Q: The target is an alcohol dehydrogenase-like C-terminal domain-containing protein from leotiomyceta.

Target sequence: MYALALEQNTLRLEPETTFADSAGLIANLATVISALTIYMGLPKPPVAGTKPPTGKKILVYGGSSAVGGLAVQYATDAGYGVVTTSSAANRSMVEKRNPSHIIDHSRPDEDVIREIRENGPYEGIFDAIGSTTTTQRMVALLRETGGRFFSTSPSPGDEAIPAGIEKLWAGYSETLVSQAAHRELRTWYMDAYLPAALKNGTIWPNPALWLEGGLNSAQKALDLLYGGHISGRKVLINPQE

Starting minibinder: SEDAIAARTAFYIAVFLQLYENYKNDGDSEKSEKYRKELKKNLRKLAKELKEDYGEELAEPIEELIKAL

The predicted pose of the binder on its target:
């Protein structure tokens, strides 16, 4: 068992979250901001609360995924209607992020695509899964009209994308993190949005994936540094675990 | 402001860890190496801050992780 205390300068986590959950939040939300604000053009949400409805919509395919869930909430807070997808099993989890509509993606392709079209139009389309199957579904959605969709994955490549359709991918969170042109947005995230999210739970992660090996030990150390309100305790890490 | 400083440290470690792992998984050795270096750089900053504020004991596990990367 470990204990952490940084009484003054401490980034406080809510009792129901670990740093593993918070690290997933930090990294995946950076991907969401890169995709939605930098590439799709959504304005930033307020640091806390929700903008008045804009009357605009986006599609977030995969609202139960780690990235997709955050995208639903981010866009909703920016004042957009969000149409998303989920299985029946995950519907209640996705509902908590207040999408305007949830489509059961386990249904036949034709039914899913028809329901997506019926709930449009969309200012942008974000595929938060980025698999071969979801890419094929985005292509089928856009086959008649053409258009663009943003994906969370570089794979599959462009070989399956017909003329008139564009799959966009921009290096996960890399654009937000590494480009000088986005320094102001990155600073807003680091200095305002993320601290408020972590302190107040105003946006929350899906359950964290397990980390492997020595990075799990560093994750535990970071959990101890950022999760406690308790002064002065040692952090014990076993590097082999 | 103090919360913002801690959030910046957490931000860079979390995003560079994920970028390193993602590009390693993709088989992109150039990008994975770039972000491995950025991760190590930020872990060194964390270790230095821990030494200065809390002593060697808290920094040692971070330094061991840096060696393993």
């Amino acid at each position: 068992m470990y204990a952490l205390a940084l009484e003054q300068n401490t980034l406080r986590l809510e009792p129901e979250t670990t740093f593993a959950d918070s690290a997933g939040l930090i990294a995946n939300l950076a991907t969401v901001i890169s995709a939605l604000t930098i590439y799709m053009g959504l304005p930033k949400p307020p640091v806390a609360g929700t903008k008045p409805p804009t009357g605009k919509k986006i599609l977030v395919y995969g609202g139960s995924s780690a990235v997709g869930g955050l995208a639903v909430q981010y866009a909703t807070d920016a004042g957009y209607g969000v149409v998303t997808t989920s299985s029946a099993a995950n519907r209640s989890m996705v509902e908590k992020r207040n999408p305007s509509h949830i489509i059961d993606h386990s249904r036949p392709d034709e039914d899913v695509i028809r329901e997506i079209r019926e709930n449009g139009p969309y200012e942008g389309i974000f595929d938060a899964i980025g698999s071969t199957t979801t890419t094929q579904r985005m292509v089928a959605l856009l086959r008649e009209t053409g258009g663009r969709f943003f994906s969370t994955s570089p794979s599959p490549g462009d070989e399956a994308i017909p003329a008139g359709i564009e799959k966009l991918w921009a290096g996960y969170s890399e654009t937000l993190v590494s480009q000088a042109a986005h320094r102001e947005l990155r600073t807003w995230y680091m200095d305002a949005y993320l601290p408020a999210a972590l302190k107040n739970g105003t946006i929350w992660p899906n359950p964290a994936l397990w980390l492997e090996g020595g990075l799990n030990s560093a994750q535990k150390a970071l959990d101890l540094l950022y999760g406690g309100h308790i002064s002065g305790r040692k952090v014990l890490i076993n590097p082999q675990e | 402001s103090e919360d913002a400083i801690a959030a910046r440290t957490a931000f860079y470690i979390a995003v560079f860890l994920q970028l390193y792992e993602n590009y390693k998984n993709d088989g992109d050795s150039e990008k994975s190496e770039k972000y491995r270096k950025e991760l190590k750089k930020n872990l060194r900053k964390l270790a230095k801050e821990l030494k200065e504020d809390y002593g060697e004991e808290l920094a040692e596990p971070i330094e061991e992780l840096i060696k393993a990367l």

A: Every structure and binding effect here is computed, not measured.

Q: Round 1 is A10L+V15S+L65M. In binder helix 1, Ala10 grazes target Ile26 and Val15 rests on target Val177; Leu65, in helix 3, meets target Ala218. What happens?

A: Predicted binding is essentially unchanged, so the starting design stays. Leu10 and Ser15 keep those contacts, while Met65 has no steady partner in a shifted pose.

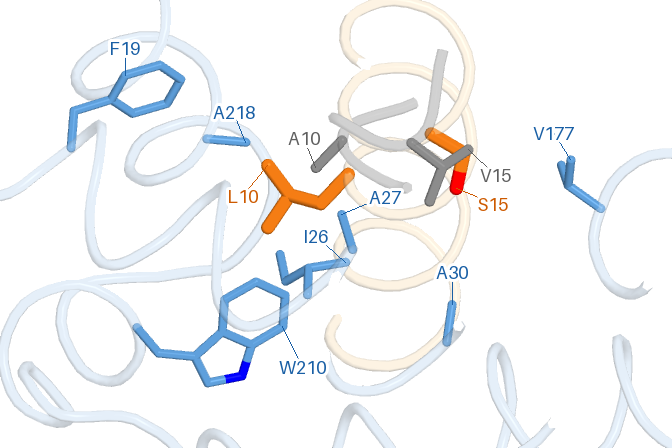
A10L and V15S near target Ile26 and Val177, with old side chains gray, new ones orange and target residues blue. Dashes in these pictures mark polar contacts in a single prediction; the text counts only contacts that most of the models share.

Q: What about N22L+L58F? Asn22, in helix 1, has no steady target contact; Leu58, in helix 3, lies against target Val235.

A: The pair is predicted to impair binding severely and is dropped. No reliable pose emerges, so contacts cannot explain why.

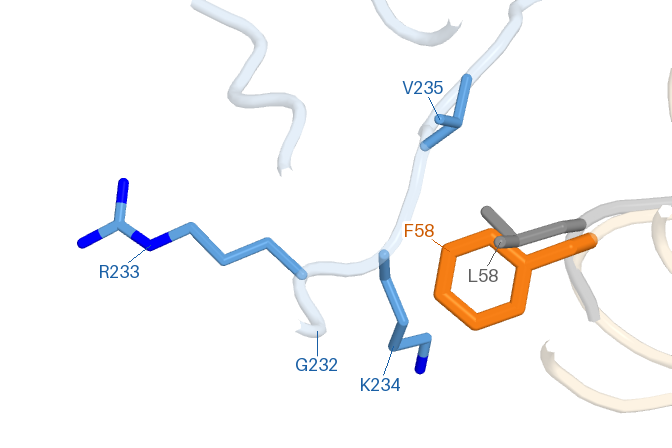
L58F laid onto the earlier pose, near target Lys234 and Val235.

Q: Round 3 tries A6L+A7L+L65M. In helix 1, Ala6 is free of the target and Ala7 touches its Pro195; Leu65 meets its Ala218.

A: These are predicted to improve binding, giving a new working design. The pose shifts: Leu6 reaches target Ala218, Leu7 spans target Pro195 and Ser217, and Met65 finds target Phe19. Larger side chains probably bury more nonpolar surface, though the credit is shared.

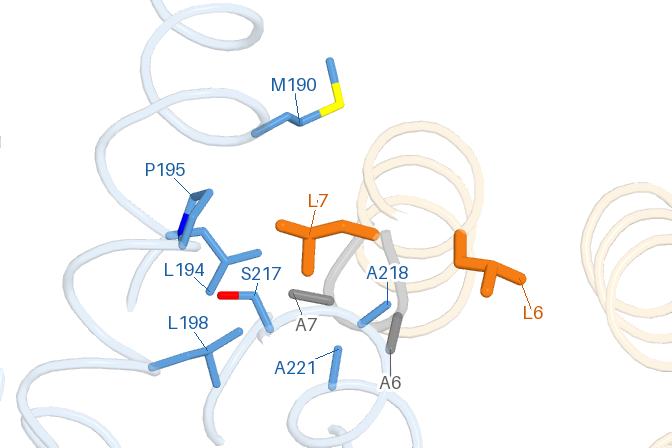
A6L and A7L near target Pro195, Ser217 and Ala218.

Q: And A10L+I13V+F16Y, all in helix 1? On the target, Ala10 now touches Leu225, Ile13 touches Phe19 and Leu225, and Phe16 touches Val177.

A: Predicted binding improves, and all three replacements are carried forward. Leu10 and Tyr16 keep their partners, while Val13 retains only target Phe19. Enlarging one side chain while trimming its neighbor may fit this hydrophobic patch better.

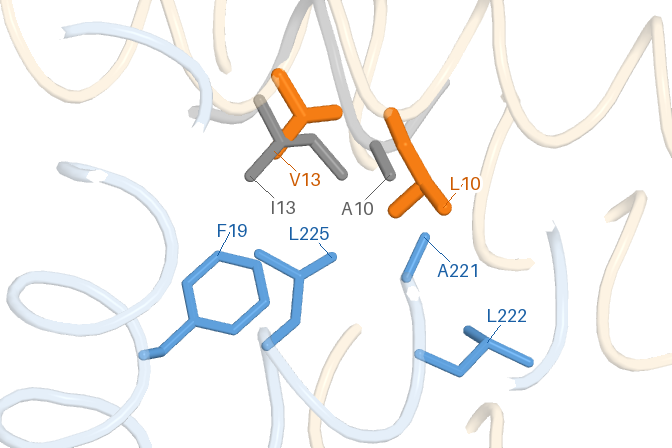
A10L and I13V near target Phe19 and Leu225.

Q: Round 5 is A14M+M65I. Ala14, in helix 1, sits against target Ala23 and Ile26, and Met65 against target Phe19.

A: The working design stays, as this is predicted to impair binding greatly. The binder docks differently, with Met14 touching only target Ala23 and Ile65 moving to target Leu222, Tyr226 and Leu236. Methionine may be too large for the alanine's niche.

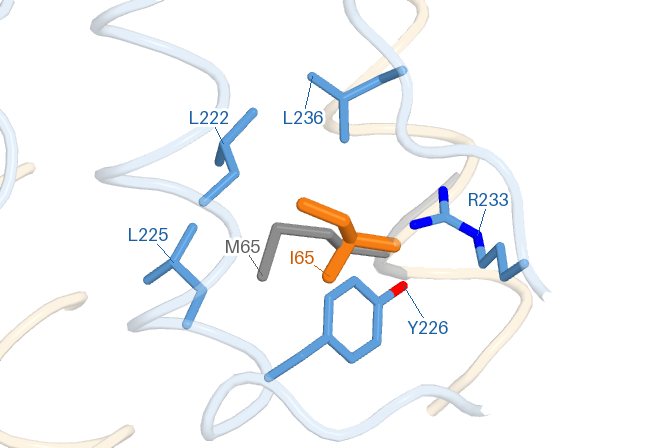
M65I near target Leu222, Tyr226 and Leu236, with the old binder laid onto the new pose.

Q: How does N42Y+L46F+E52K fare? None of these helix 2 residues now touches the target steadily.

A: It is predicted to improve binding and becomes the working design. In a shifted pose, Phe46 brushes target Leu222 and Leu225, Lys52 brushes target Gln240, and Tyr42 has no steady partner. Such light contacts leave the gain unexplained.

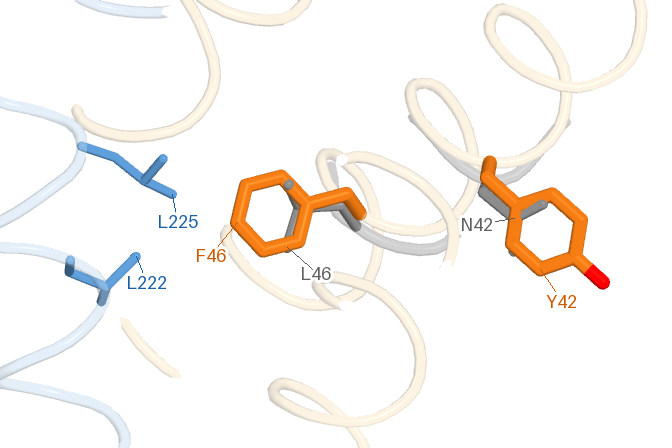
L46F and N42Y with target Leu222 and Leu225.

Q: Round 7 brings E21D+P61A. Glu21, in helix 1, lacks a steady partner; Pro61, in helix 3, leans on target Tyr226.

A: Together they are predicted to impair binding, so neither is kept. Neither new residue holds the target, and binder Leu10, Leu58 and Ile62 lose contacts as the pose moves. Proline's ring probably suits the tyrosine's aromatic face better than a methyl group does.

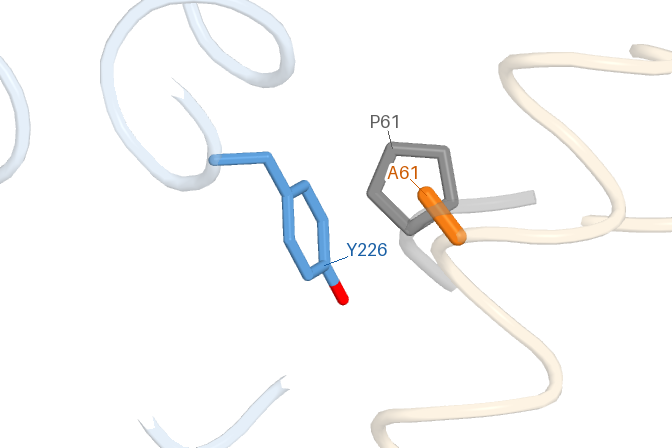
P61A near target Tyr226, with the old binder laid onto the new pose.

Q: What of R8W+V15I+K52L? Arg8, in helix 1, lies on target Met190 and forms a salt bridge with target Asp191. Val15 touches target Ser173 and Val177, and Lys52 skims target Gln240.

A: The set is predicted to impair binding heavily and is discarded. Trp8 contacts target Arg186, Thr187 and Met190 and hydrogen-bonds to Asp191, but cannot pair charges with it. Ile15 keeps its partners and Leu52 has none. The lost salt bridge may matter, as may binder Gln18 losing its hydrogen bond to target Asn28.

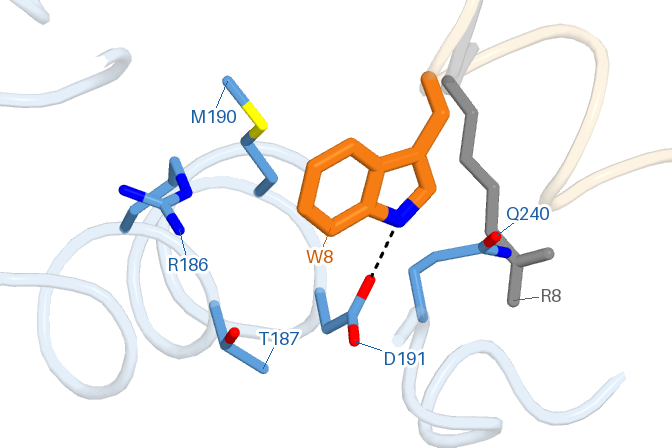
R8W near target Arg186, Met190 and Asp191, with the old binder laid onto the new pose.

Q: Round 9 is F11Y+K31D+L58A. Phe11, in helix 1, nestles among target Leu176, Val177, Arg186, Tyr189 and Met190. Lys31, in helix 2, salt-bridges target Glu174. Leu58 touches target Tyr226 and Ile230, its backbone hydrogen-bonding to that tyrosine.

A: Predicted binding is badly impaired, and the working design stands. Tyr11 loses target Leu176, while Asp31 and Ala58 lose their contacts altogether. Plausible costs are a hydroxyl in a largely nonpolar pocket, an acid near a glutamate, and reduced hydrophobic cover.

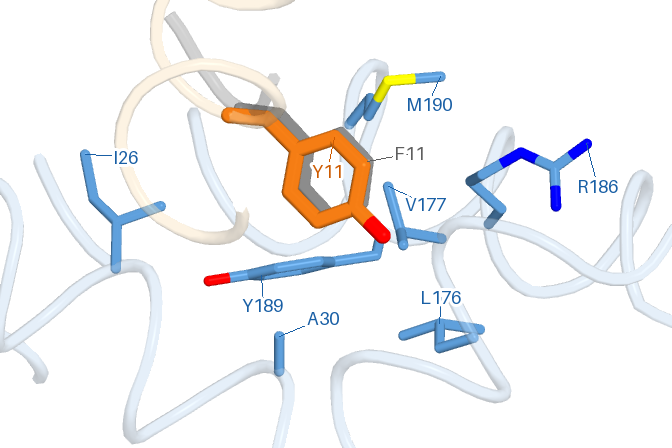
F11Y among target Leu176, Val177, Tyr189 and Met190.

Q: And N25K+E64K? Neither Asn25 in helix 1 nor Glu64 in helix 3 has a steady target contact.

A: This is predicted to improve binding, and both lysines join the working design. Neither makes a lasting contact either. Added positive charge might complement acidic target residues at a distance, but that is conjecture.

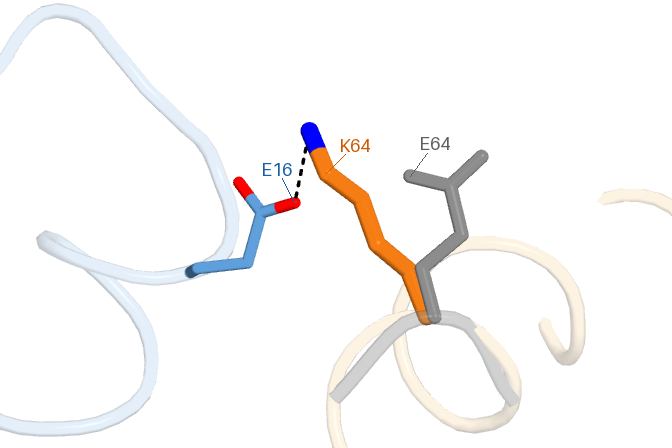
E64K with target Glu16.

Q: Round 11 pairs V15S+I62V. Val15 touches target Ser173 and Val177; Ile62, in helix 3, touches target Phe19.

A: They are predicted to impair binding sharply and are left out. The pose slides, with Ser15 keeping only target Val177 and Val62 just skimming target Gly214 and Ser217. Since V15S was tolerated in round 1, the shorter residue 62 or the changed surroundings may be responsible.

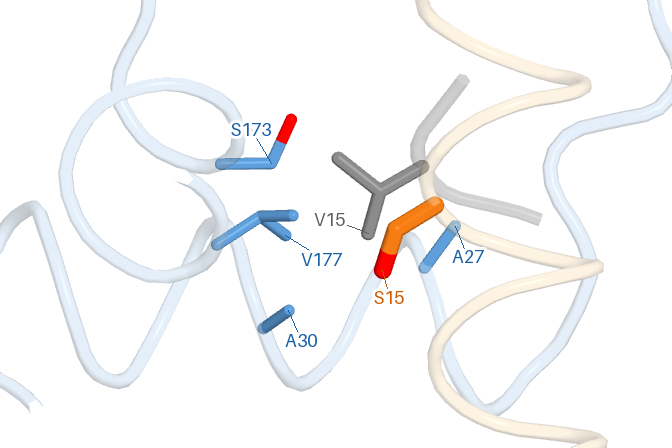
V15S near target Ser173 and Val177.

Q: What about D3S+Q18R, in helix 1? Asp3 hydrogen-bonds to target Asn216 and touches Ala218; Gln18 hydrogen-bonds to target Asn28 and touches Ala27.

A: The pair is set aside, being predicted to impair binding. Arg18 preserves both contacts, but Ser3 keeps neither, and binder Leu7 leaves target Ser217 and Ala218. Aspartate, a longer hydrogen-bond acceptor than serine, may anchor this end of the helix.

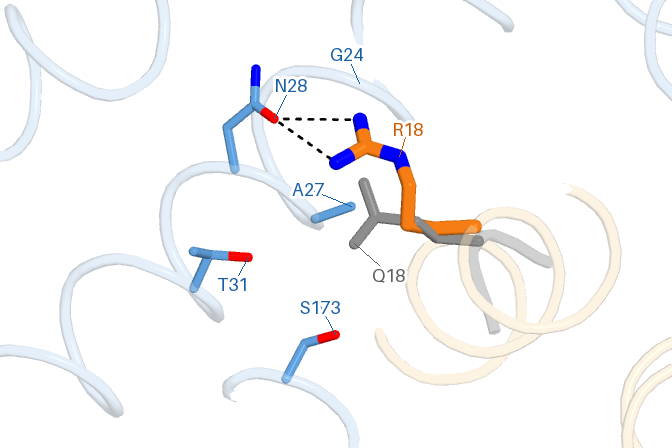
Q18R near target Ala27 and Asn28.

Q: Round 13 is F46Y+D53N, in helix 2. Phe46 now rests on target Phe19, and Asp53 has no steady partner.

A: These are predicted to impair binding and are not adopted. Tyr46 hardly reaches target Phe19, Asn53 stays unengaged, and binder Asp3 and Leu7 lose contacts in a shifted pose. The hydroxyl may sit poorly among hydrophobic neighbors.

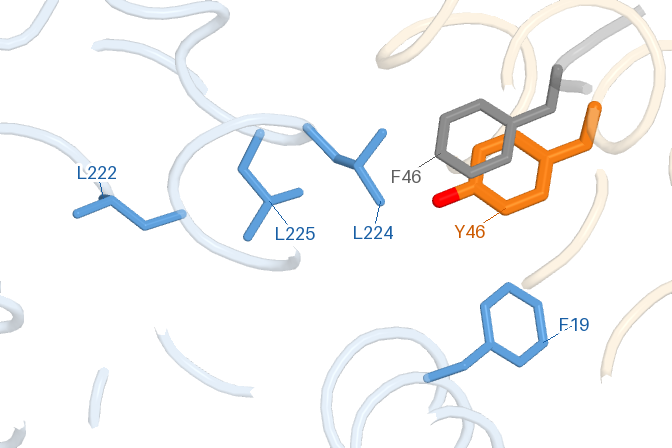
F46Y near target Phe19, Leu222 and Leu225.

Q: And A4Q+L7G+F46Y? Ala4, in helix 1, is clear of the target, Leu7 covers its Pro195, Ser217 and Ala218, and Phe46 meets its Phe19.

A: The working design remains, because this is predicted to impair binding drastically. Gln4 only brushes target Asp191, while Gly7 and Tyr46 lose their partners. Glycine removes the packing side chain and tends to weaken helices, which probably compounds any cost of the tyrosine.

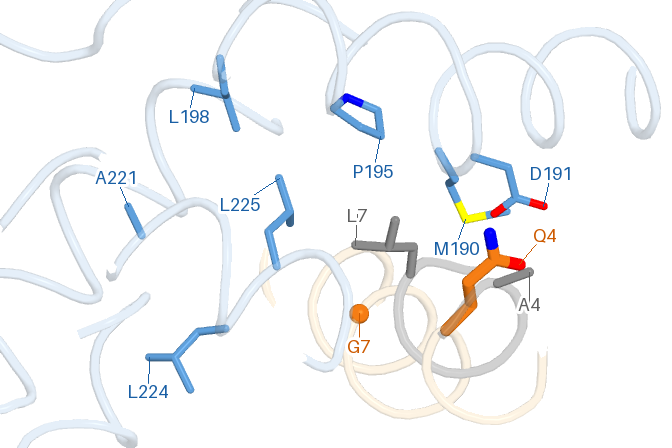
L7G and A4Q near target Asp191 and Pro195.

Q: Round 15 tries D3N+L6S+L58I. On the target, Asp3 holds Asn216 and Ala218, Leu6 touches Leu222, and Leu58 engages Tyr226 and Ile230.

A: Predicted binding is greatly impaired, so nothing is retained. The pose moves, Asn3 merely grazes target Glu7, and Ser6 and Ile58 disengage. Every replacement of Leu58 accompanies a large loss, suggesting its shape matters, though none comes alone.

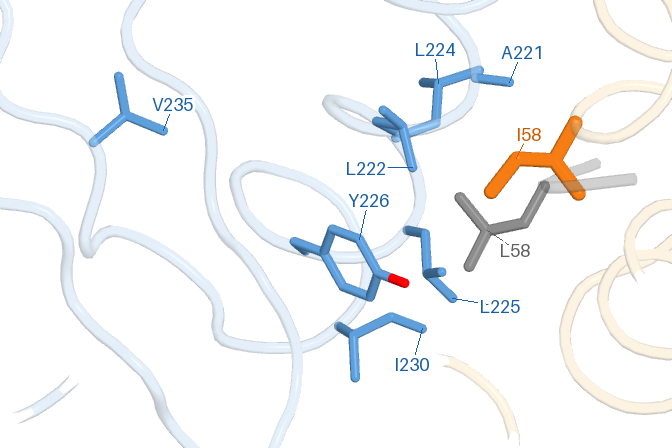
L58I near target Tyr226 and Ile230.

Q: What about F11I+Y35W+D53L? Phe11 touches target Val177, Arg186, Tyr189 and Met190. Tyr35, in helix 2, lies against and hydrogen-bonds to target Glu174, while Asp53 is unengaged.

A: The combination is predicted to impair binding and is dropped. Trp35 keeps both interactions and Leu53 makes none. Ile11 trades target Val177 and Arg186 for Ile26 and Leu194, perhaps filling the pocket less well than a flat ring.

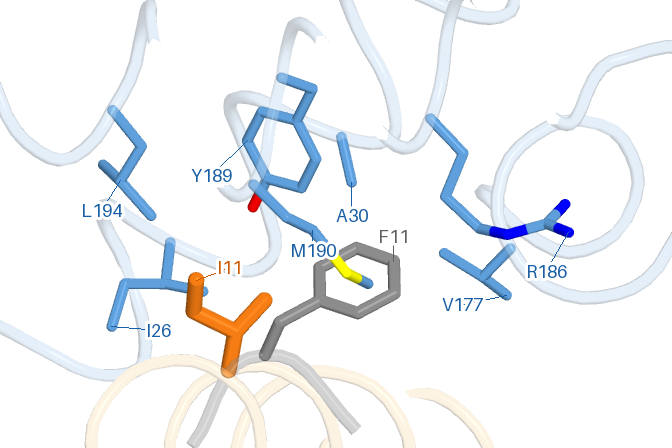
F11I among target Ile26, Tyr189, Met190 and Leu194.

Q: Which design is best overall?

A: The one from round 10, which also carries the replacements from rounds 3, 4 and 6. It is predicted to bind far better than the start, with a confidently modelled interface.

Final sequence: SEDAILLRTLFYVAVYLQLYENYKKDGDSEKSEKYRKELKKYLRKFAKELKKDYGEELAEPIEKMIKAL

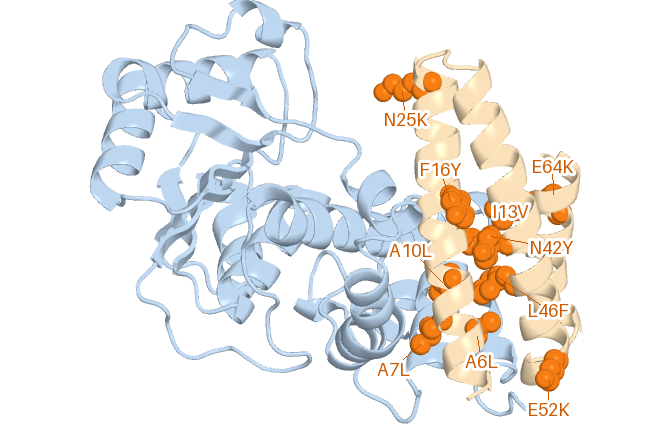
The final complex, with the target pale blue, the binder pale orange and side chains that differ from the start as orange spheres.

Q: What does this target want from a binder?

A: The predictions favor a hydrophobic face on helix 1: leucines at 6, 7 and 10 against target Leu222, Pro195 and Leu225, Phe11 beside target Tyr189 and Met190, and a small residue at 14. Binder Val13, Phe46, Ile62 and Met65 gather around target Phe19, while Leu58 and Pro61 cover target Tyr226.

They also favor matched polar partners around that face: binder Asp3 with target Asn216, Arg8 with target Asp191, Gln18 with target Asn28, and Tyr23, Lys31 and Tyr35 with target Glu174.

Replacements always come in groups, so individual preferences are inferences. Still, the predictions argue against stripping nonpolar side chains from 6, 7 or 58, enlarging 14, adding hydroxyls at 11 or 46, and breaking the salt bridges.